Mutating a minibinder against a DUF309 domain protein

The target was a DUF309 domain-containing protein from Planctomycetota, and the sequence used may represent one domain of it.

Target sequence: MAENTRWRHALDLFNSGYAWEAHEAWESFWNALGRTTPEAQFVQGLIHLAAAGVKIREGKPQGVSRHTKRARELLGDLTAANPGGALGLAPESVSAVLAELEKSTPECWHTSRTPVVRVLDAPLRLAE

The starting binder was a helical design of 63 residues: QLTVEEWEAEMGPLAYERFMEILEKNGGDAEATLREFKEYANRYYKHAIRLYELAKKILRQRQ

The two are predicted to dock like this:
């Protein structure tokens, strides 16, 4: 997973503000993984992170809140109960993105679709 | 019968959310919802046929 060029590209899309494209890329991985595995659950959580980013750009606070909550549930706290691990991501980077989303308010959002802008400062990072 | 969370997992979260928004917009009208959702799915998803079939199943479950 961490060595896969397509996986790295999806991370780059998310980190660069291409939330819709990141969500598409992660759905493709998710469909390939089998829906009931811990890895699929983790990818589903990432899909919700991207979905929250999409909703920020659309200026839809209820959507942001719902997707952020689902992302938290699926990605979990930093516990051993997430046996798929972080799929090569640094767990603290996942926690940082979640925390930023949870603190985010509509007054800070860029709702313009052009140019592409990052909606979050915290990047998802591969583990060392 | 699938739960809301299971339908969300089957469709993907953005597609499911949009389907439910369209359903609410159309006051629960199944035909109008399917027509509008098909247009949305065709515009944004490579697997639009799969999404349309899932939308039909959701509407049947809700009857």
């Amino acid at each position: 997973m961490a060595e896969n060029t397509r996986w790295r590209h999806a991370l780059d899309l998310f980190n660069s503000g291409y939330a819709w494209e990141a969500h598409e890329a992660w759905e493709s991985f998710w469909n390939a993984l089998g829906r009931t595995t811990p890895e699929a659950q983790f990818v589903q959580g990432l899909i919700h992170l991207a979905a929250a980013g999409v909703k920020i750009r659309e200026g839809k606070p209820q959507g942001v809140s719902r997707h952020t909550k689902r992302a938290r549930e699926l990605l979990g706290d930093l516990t051993a109960a997430n046996p798929g691990g972080a799929l090569g991501l640094a767990p603290e980077s996942v926690s940082a993105v979640l925390a930023e989303l949870e603190k985010s308010t509509p007054e800070c959002w860029h709702t313009s679709r052009t140019p592409v802008v990052r909606v979050l400062d915290a990047p998802l990072r591969l583990a060392e | 019968q699938l739960t809301v969370e299971e339908w969300e997992a089957e469709m993907g979260p953005l597609a499911y959310e949009r389907f439910m928004e369209i359903l609410e917009k159309n006051g629960g009208d199944a035909e109008a919802t399917l027509r509008e959702f098909k247009e949305y799915a065709n515009r944004y998803y490579k697997h639009a046929i799969r999404l349309y079939e899932l939308a039909k199943k959701i509407l049947r479950q809700r009857q």

The site lay mostly on the target's helices. It combined nonpolar side chains (W20, W30, I47, A51, V54) with histidines (H23, H48, H67) and basic residues (R35, K55, K60, R66, R70). All structures and binding outcomes were computed rather than measured. Each mutant was made from the current lead, the best design up to that point, and compared with it.

1. P13T+E17D+E21Y changed the binder's second helix, where P13 rested against target I47 and H48, E17 formed a salt bridge with K55 and a hydrogen bond with H67, and E21 paired with K60. The mutant ranked worse and was dropped. It could not be placed reliably on the target, and no single mutation could be blamed.

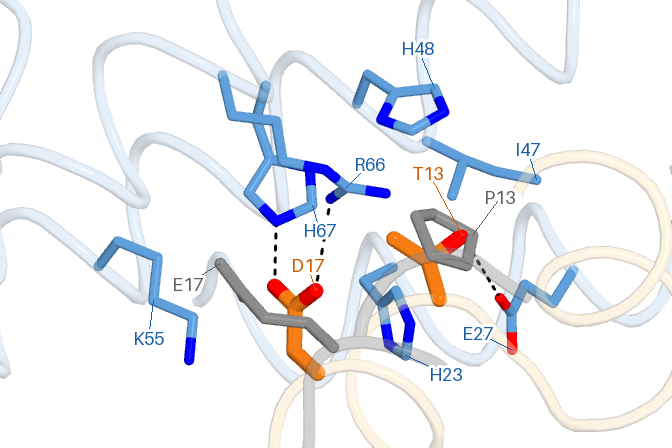
P13T and E17D, with old side chains in gray, new ones in orange and target residues, including I47, H48, K55 and H67, in blue. In every panel, a dashed line is a polar contact in that particular model; only those that persist from model to model count as bonds in the text.

2. Y44A removed a ring in the binder's third helix that lay against target W20. It was predicted to destabilize the complex and was not kept. The binding geometry became uncertain, perhaps because alanine was too short to reach the tryptophan.

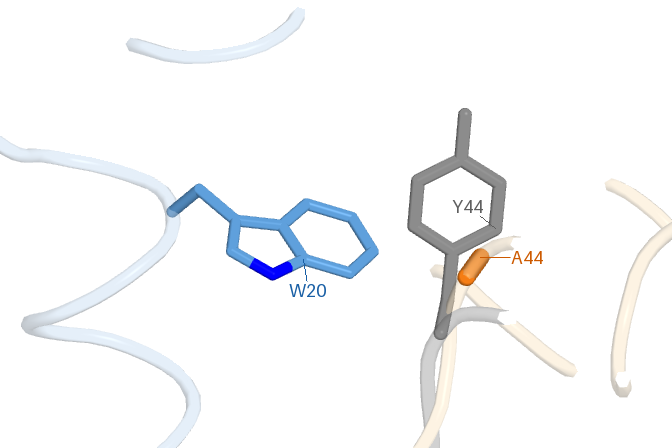
Y44A beside target W20.

3. G12S+P13V+E17L replaced a loop glycine that grazed target E27 and W30, the proline against I47 and H48, and the glutamate that engaged K55 and H67. The combination was inferior by the score, so the starting design remained the current lead. No dependable model emerged, although leucine could not have preserved the salt bridge.

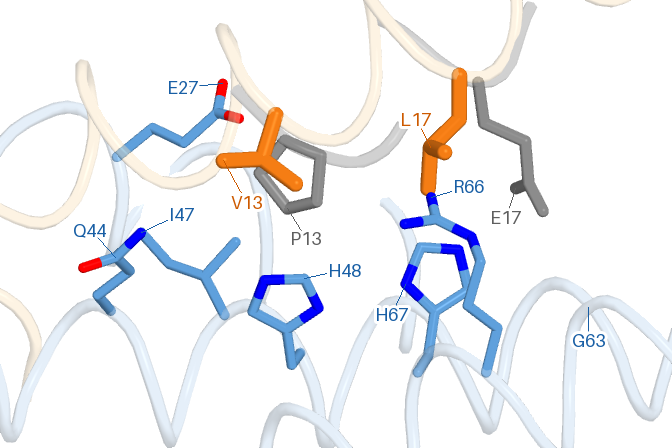
E17L and P13V overlaid on the earlier design's pose, with target I47, H48, R66 and H67.

4. E10D+R18F+E21D altered a marginal contact with target W30 and R35, an arginine near the similarly charged K60, and a salt bridge to that lysine. The mutant was predicted to bind worse and was discarded. Its placement was unresolved, leaving open whether the shorter acids or the new ring were responsible.

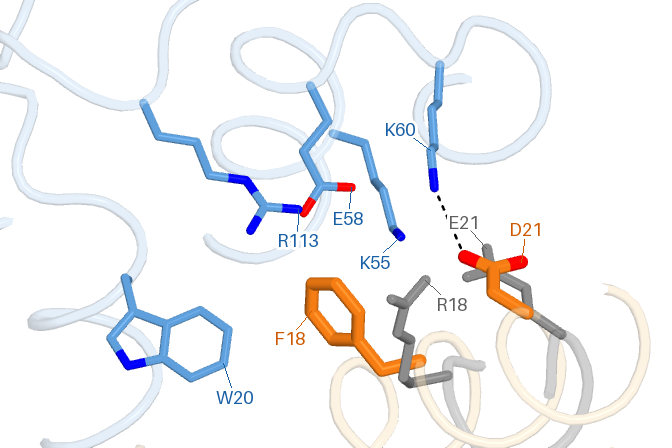
R18F and E21D with target W20, K55, E58 and K60.

5. E5W put a large ring in the binder's first helix, where glutamate had only brushed target R70. The mutation was predicted to be tolerated, ranking about level, and was not adopted. Tryptophan lay against R70, but this added contact apparently brought no net benefit.

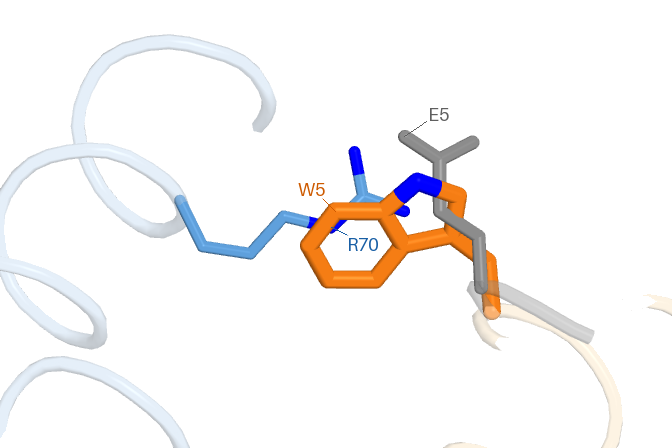
E5W beside target R70.

6. L14M changed the second-helix residue seated among target W20, H23, A51 and V54. It was predicted to stabilize the complex, and the mutant became the current lead. Methionine touched the same residues, so its flexible, unbranched chain may simply have fitted them better. Elsewhere, binder E5 gained contact with R70, P13 reached W30, and R18 paired with target E58, while binder A9 and Y45 lost their packing against W30 and W20, respectively.

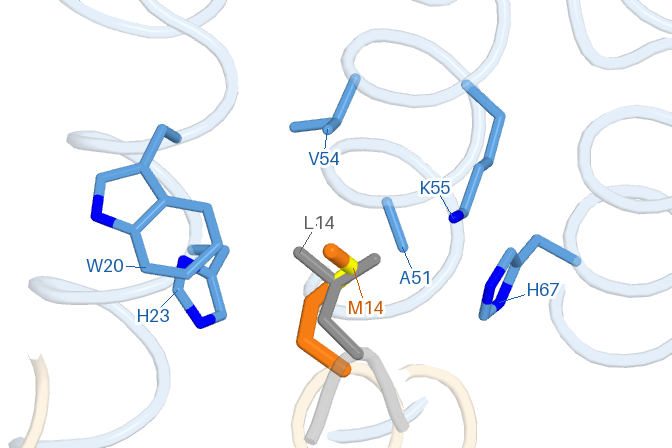
L14M among target W20, H23, A51 and V54.

7. A9R+Y40W+Y44N replaced an alanine whose backbone hydrogen-bonded to target R35, a tyrosine at the fringe of W20, and the tyrosine lying against W20. The mutant ranked better, and all three mutations were carried forward. R9 kept the backbone bond and leaned on target R35 and T36, while binder W40, N44 and Y45 all contacted W20. Binder E8 and P13 gained packing against R70 and Q44, respectively, although E5 lost its packing against R70 and E17 its hydrogen bond to H67. Fuller coverage of W20 and the R35 loop may have helped, but the individual contributions were not separated.

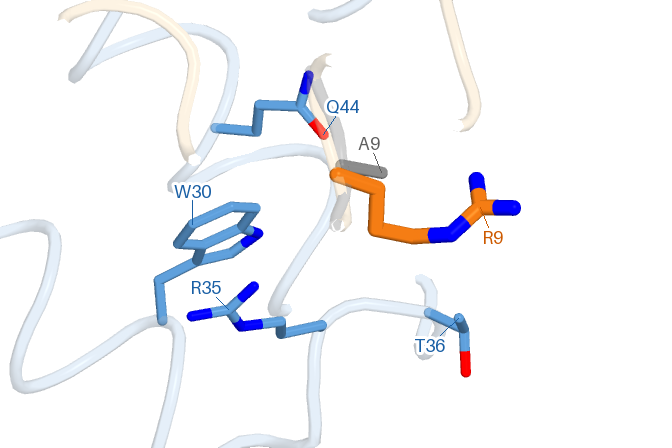
A9R with target W30, R35, T36 and Q44.

8. E21K reversed the charge of a residue that now formed salt bridges with target K55 and K60, close to E58. It was predicted to be severely damaging and was rejected. The complex had no reliable arrangement, probably because attraction to the lysines had turned into repulsion.

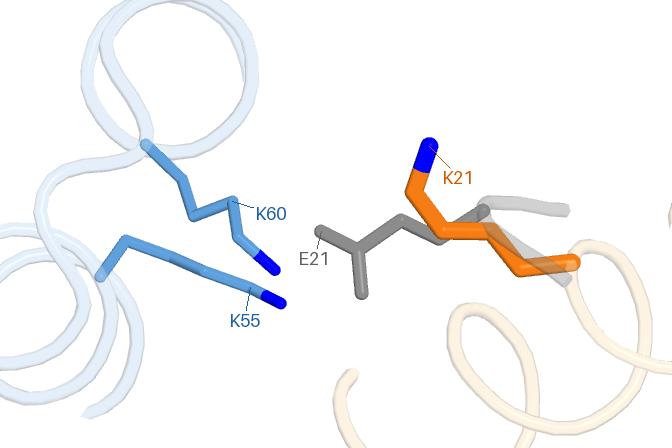
E21K with target K55 and K60.

9. M14A shortened the side chain lodged among target W20, H23, A51 and V54. The mutant was predicted to bind far worse, so methionine stayed. Its position on the target was uncertain, but a methyl group would presumably have left this largely nonpolar pocket underfilled.

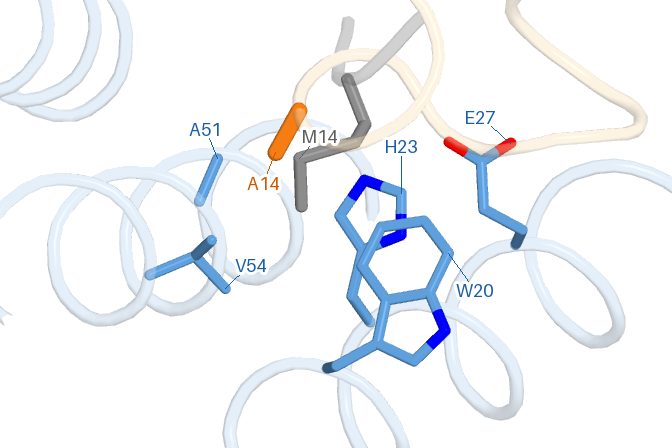
M14A among target W20, H23, A51 and V54.

10. P13G removed the ring that nestled against target W30, Q44, I47 and H48. It ranked far worse and was set aside. No trustworthy binding mode was found. Glycine probably sacrificed both the ring's packing surface and its restraint on the backbone at the start of the second helix.

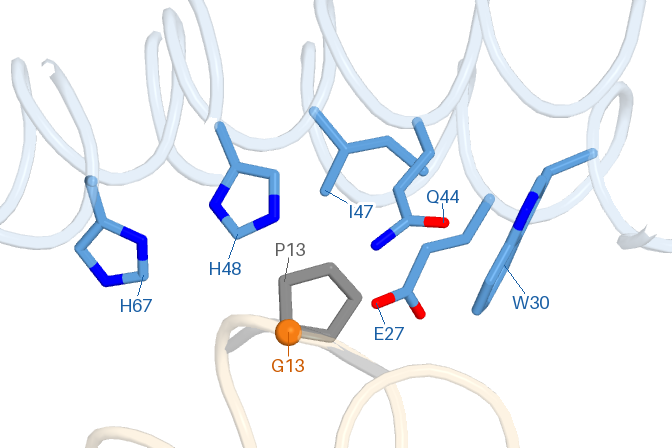
P13G superimposed on the earlier design's pose, with target W30, Q44, I47 and H48.

11. P13S+M14L+E21Y replaced the same proline, restored leucine in the pocket by target A51 and V54, and removed the acid paired with K55 and K60. It was predicted to destabilize the complex greatly, and the current lead stood. New contacts could not be assigned. Leucine had already ranked below methionine, but any of the mutations might have contributed.

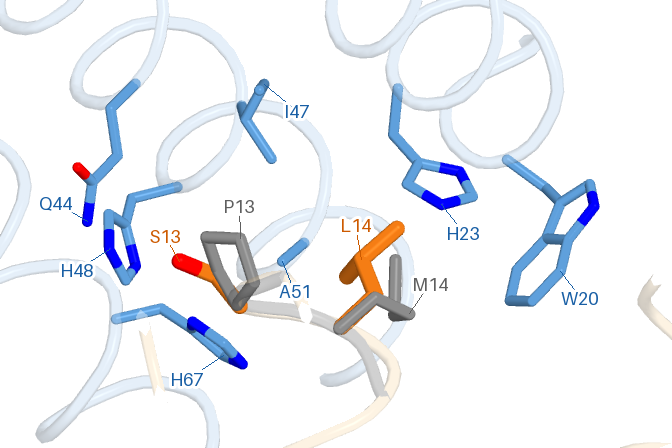
M14L and P13S overlaid on the earlier design's pose, with target W20, H23, I47, H48 and A51.

12. E8A trimmed a first-helix glutamate that lay against target R70 and formed a salt bridge with it. The mutant was far inferior by the score and was dropped. It lacked a well-defined placement, suggesting that the charge pair had helped anchor this helix.

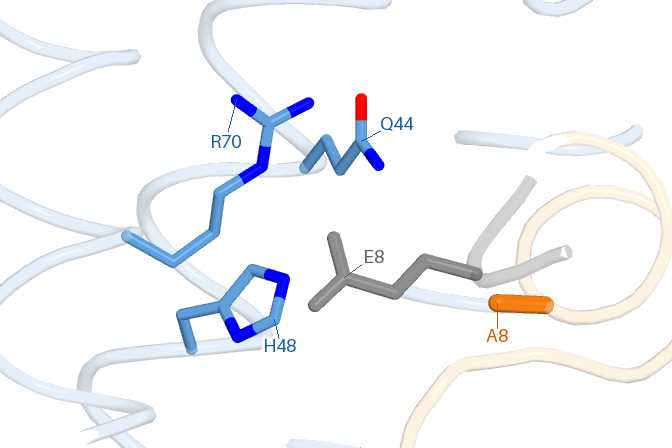
E8A with target Q44, H48 and R70.

13. E5R reversed the charge of the glutamate at the edge of target R70. It was predicted to be advantageous and entered the current lead. Arginine lay against R70 and formed a salt bridge with target E73, which plausibly outweighed the repulsion between the arginines. Binder E24 also gained a salt bridge with R66, and Y45 came against H23.

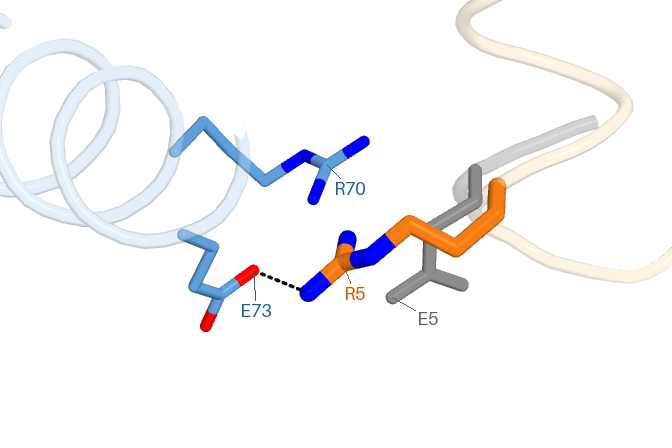
E5R with target R70 and E73.

14. R5S+E10D+E24L changed the arginine contacting target R70 and E73, a glutamate whose backbone hydrogen-bonded to R35, and the glutamate paired with R66. The mutant ranked far worse and was not retained. Its model was too uncertain to interpret, though loss of the salt bridges at positions 5 and 24 was a plausible cause.

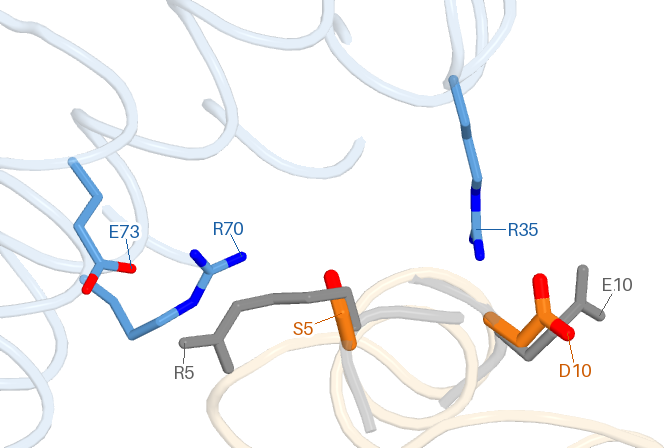
R5S and E10D with target R35, R70 and E73.

15. P13D introduced an acid where proline met target W30, Q44, I47 and H48. It was predicted to be highly damaging, so proline remained. The binder could not be located with confidence, possibly because a carboxylate is costly to bury against tryptophan and isoleucine.

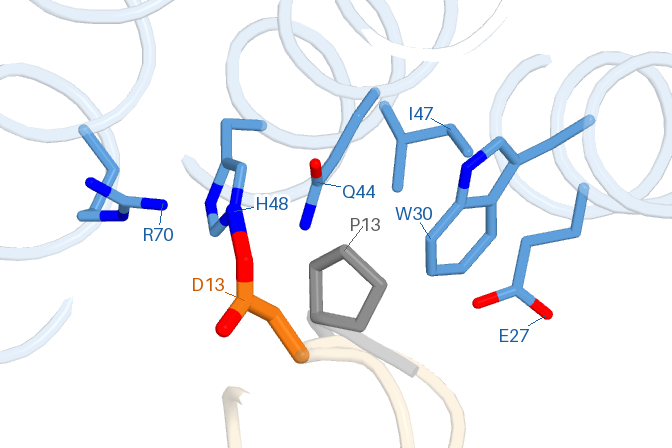
P13D with target E27, W30, Q44, I47 and H48.

16. R5Y exchanged the arginine that lay against target R70 and paired with E73. The mutant was predicted to bind better and became the current lead. Tyrosine kept the R70 contact and hydrogen-bonded to E73, probably engaging both without charge repulsion. Since tryptophan had brought no gain over glutamate, an aromatic ring alone seemed insufficient.

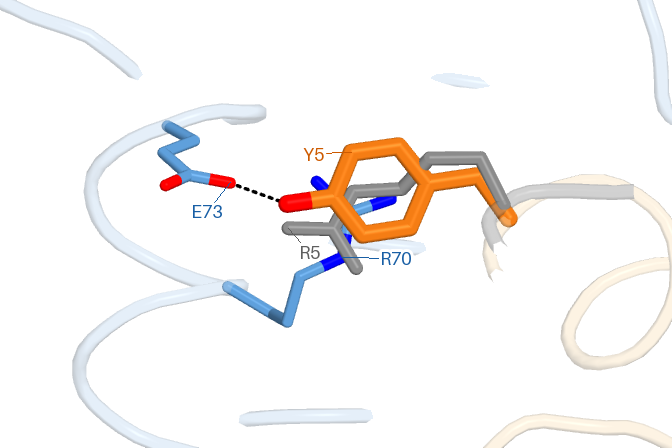
R5Y with target R70 and E73.

The best design overall carried E5Y+A9R+L14M+Y40W+Y44N. It ranked far better than the starting design, and its interface was predicted with confidence.

Final sequence: QLTVYEWEREMGPMAYERFMEILEKNGGDAEATLREFKEWANRNYKHAIRLYELAKKILRQRQ

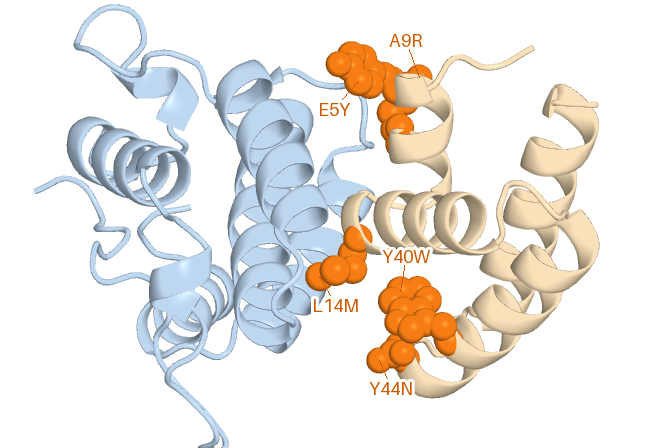
The whole final complex, with the target in pale blue, the binder in pale orange and side chains that differ from the start as orange spheres.

Against this target, the predictions favored a snug nonpolar center flanked by acids. At the center, binder P13 fitted against target W30, Q44, I47 and H48, and the long, flexible M14 sat among W20, H23, A51 and V54. Binder E8 paired with target R70, and E21 with K55 and K60. Binder E17 and E24 added salt bridges around K55 and R66, although neither was mutated alone.

At the edges, the predictions favored a residue at binder position 5 that could both lie against target R70 and donate a hydrogen bond to E73, with tyrosine the best of those tried. Binder R9 against the R35 loop and W40 and N44 around W20 were supported only as a group. The predictions argued against glycine or aspartate at position 13, alanine at positions 8, 14 or 44, and a positive charge at position 21.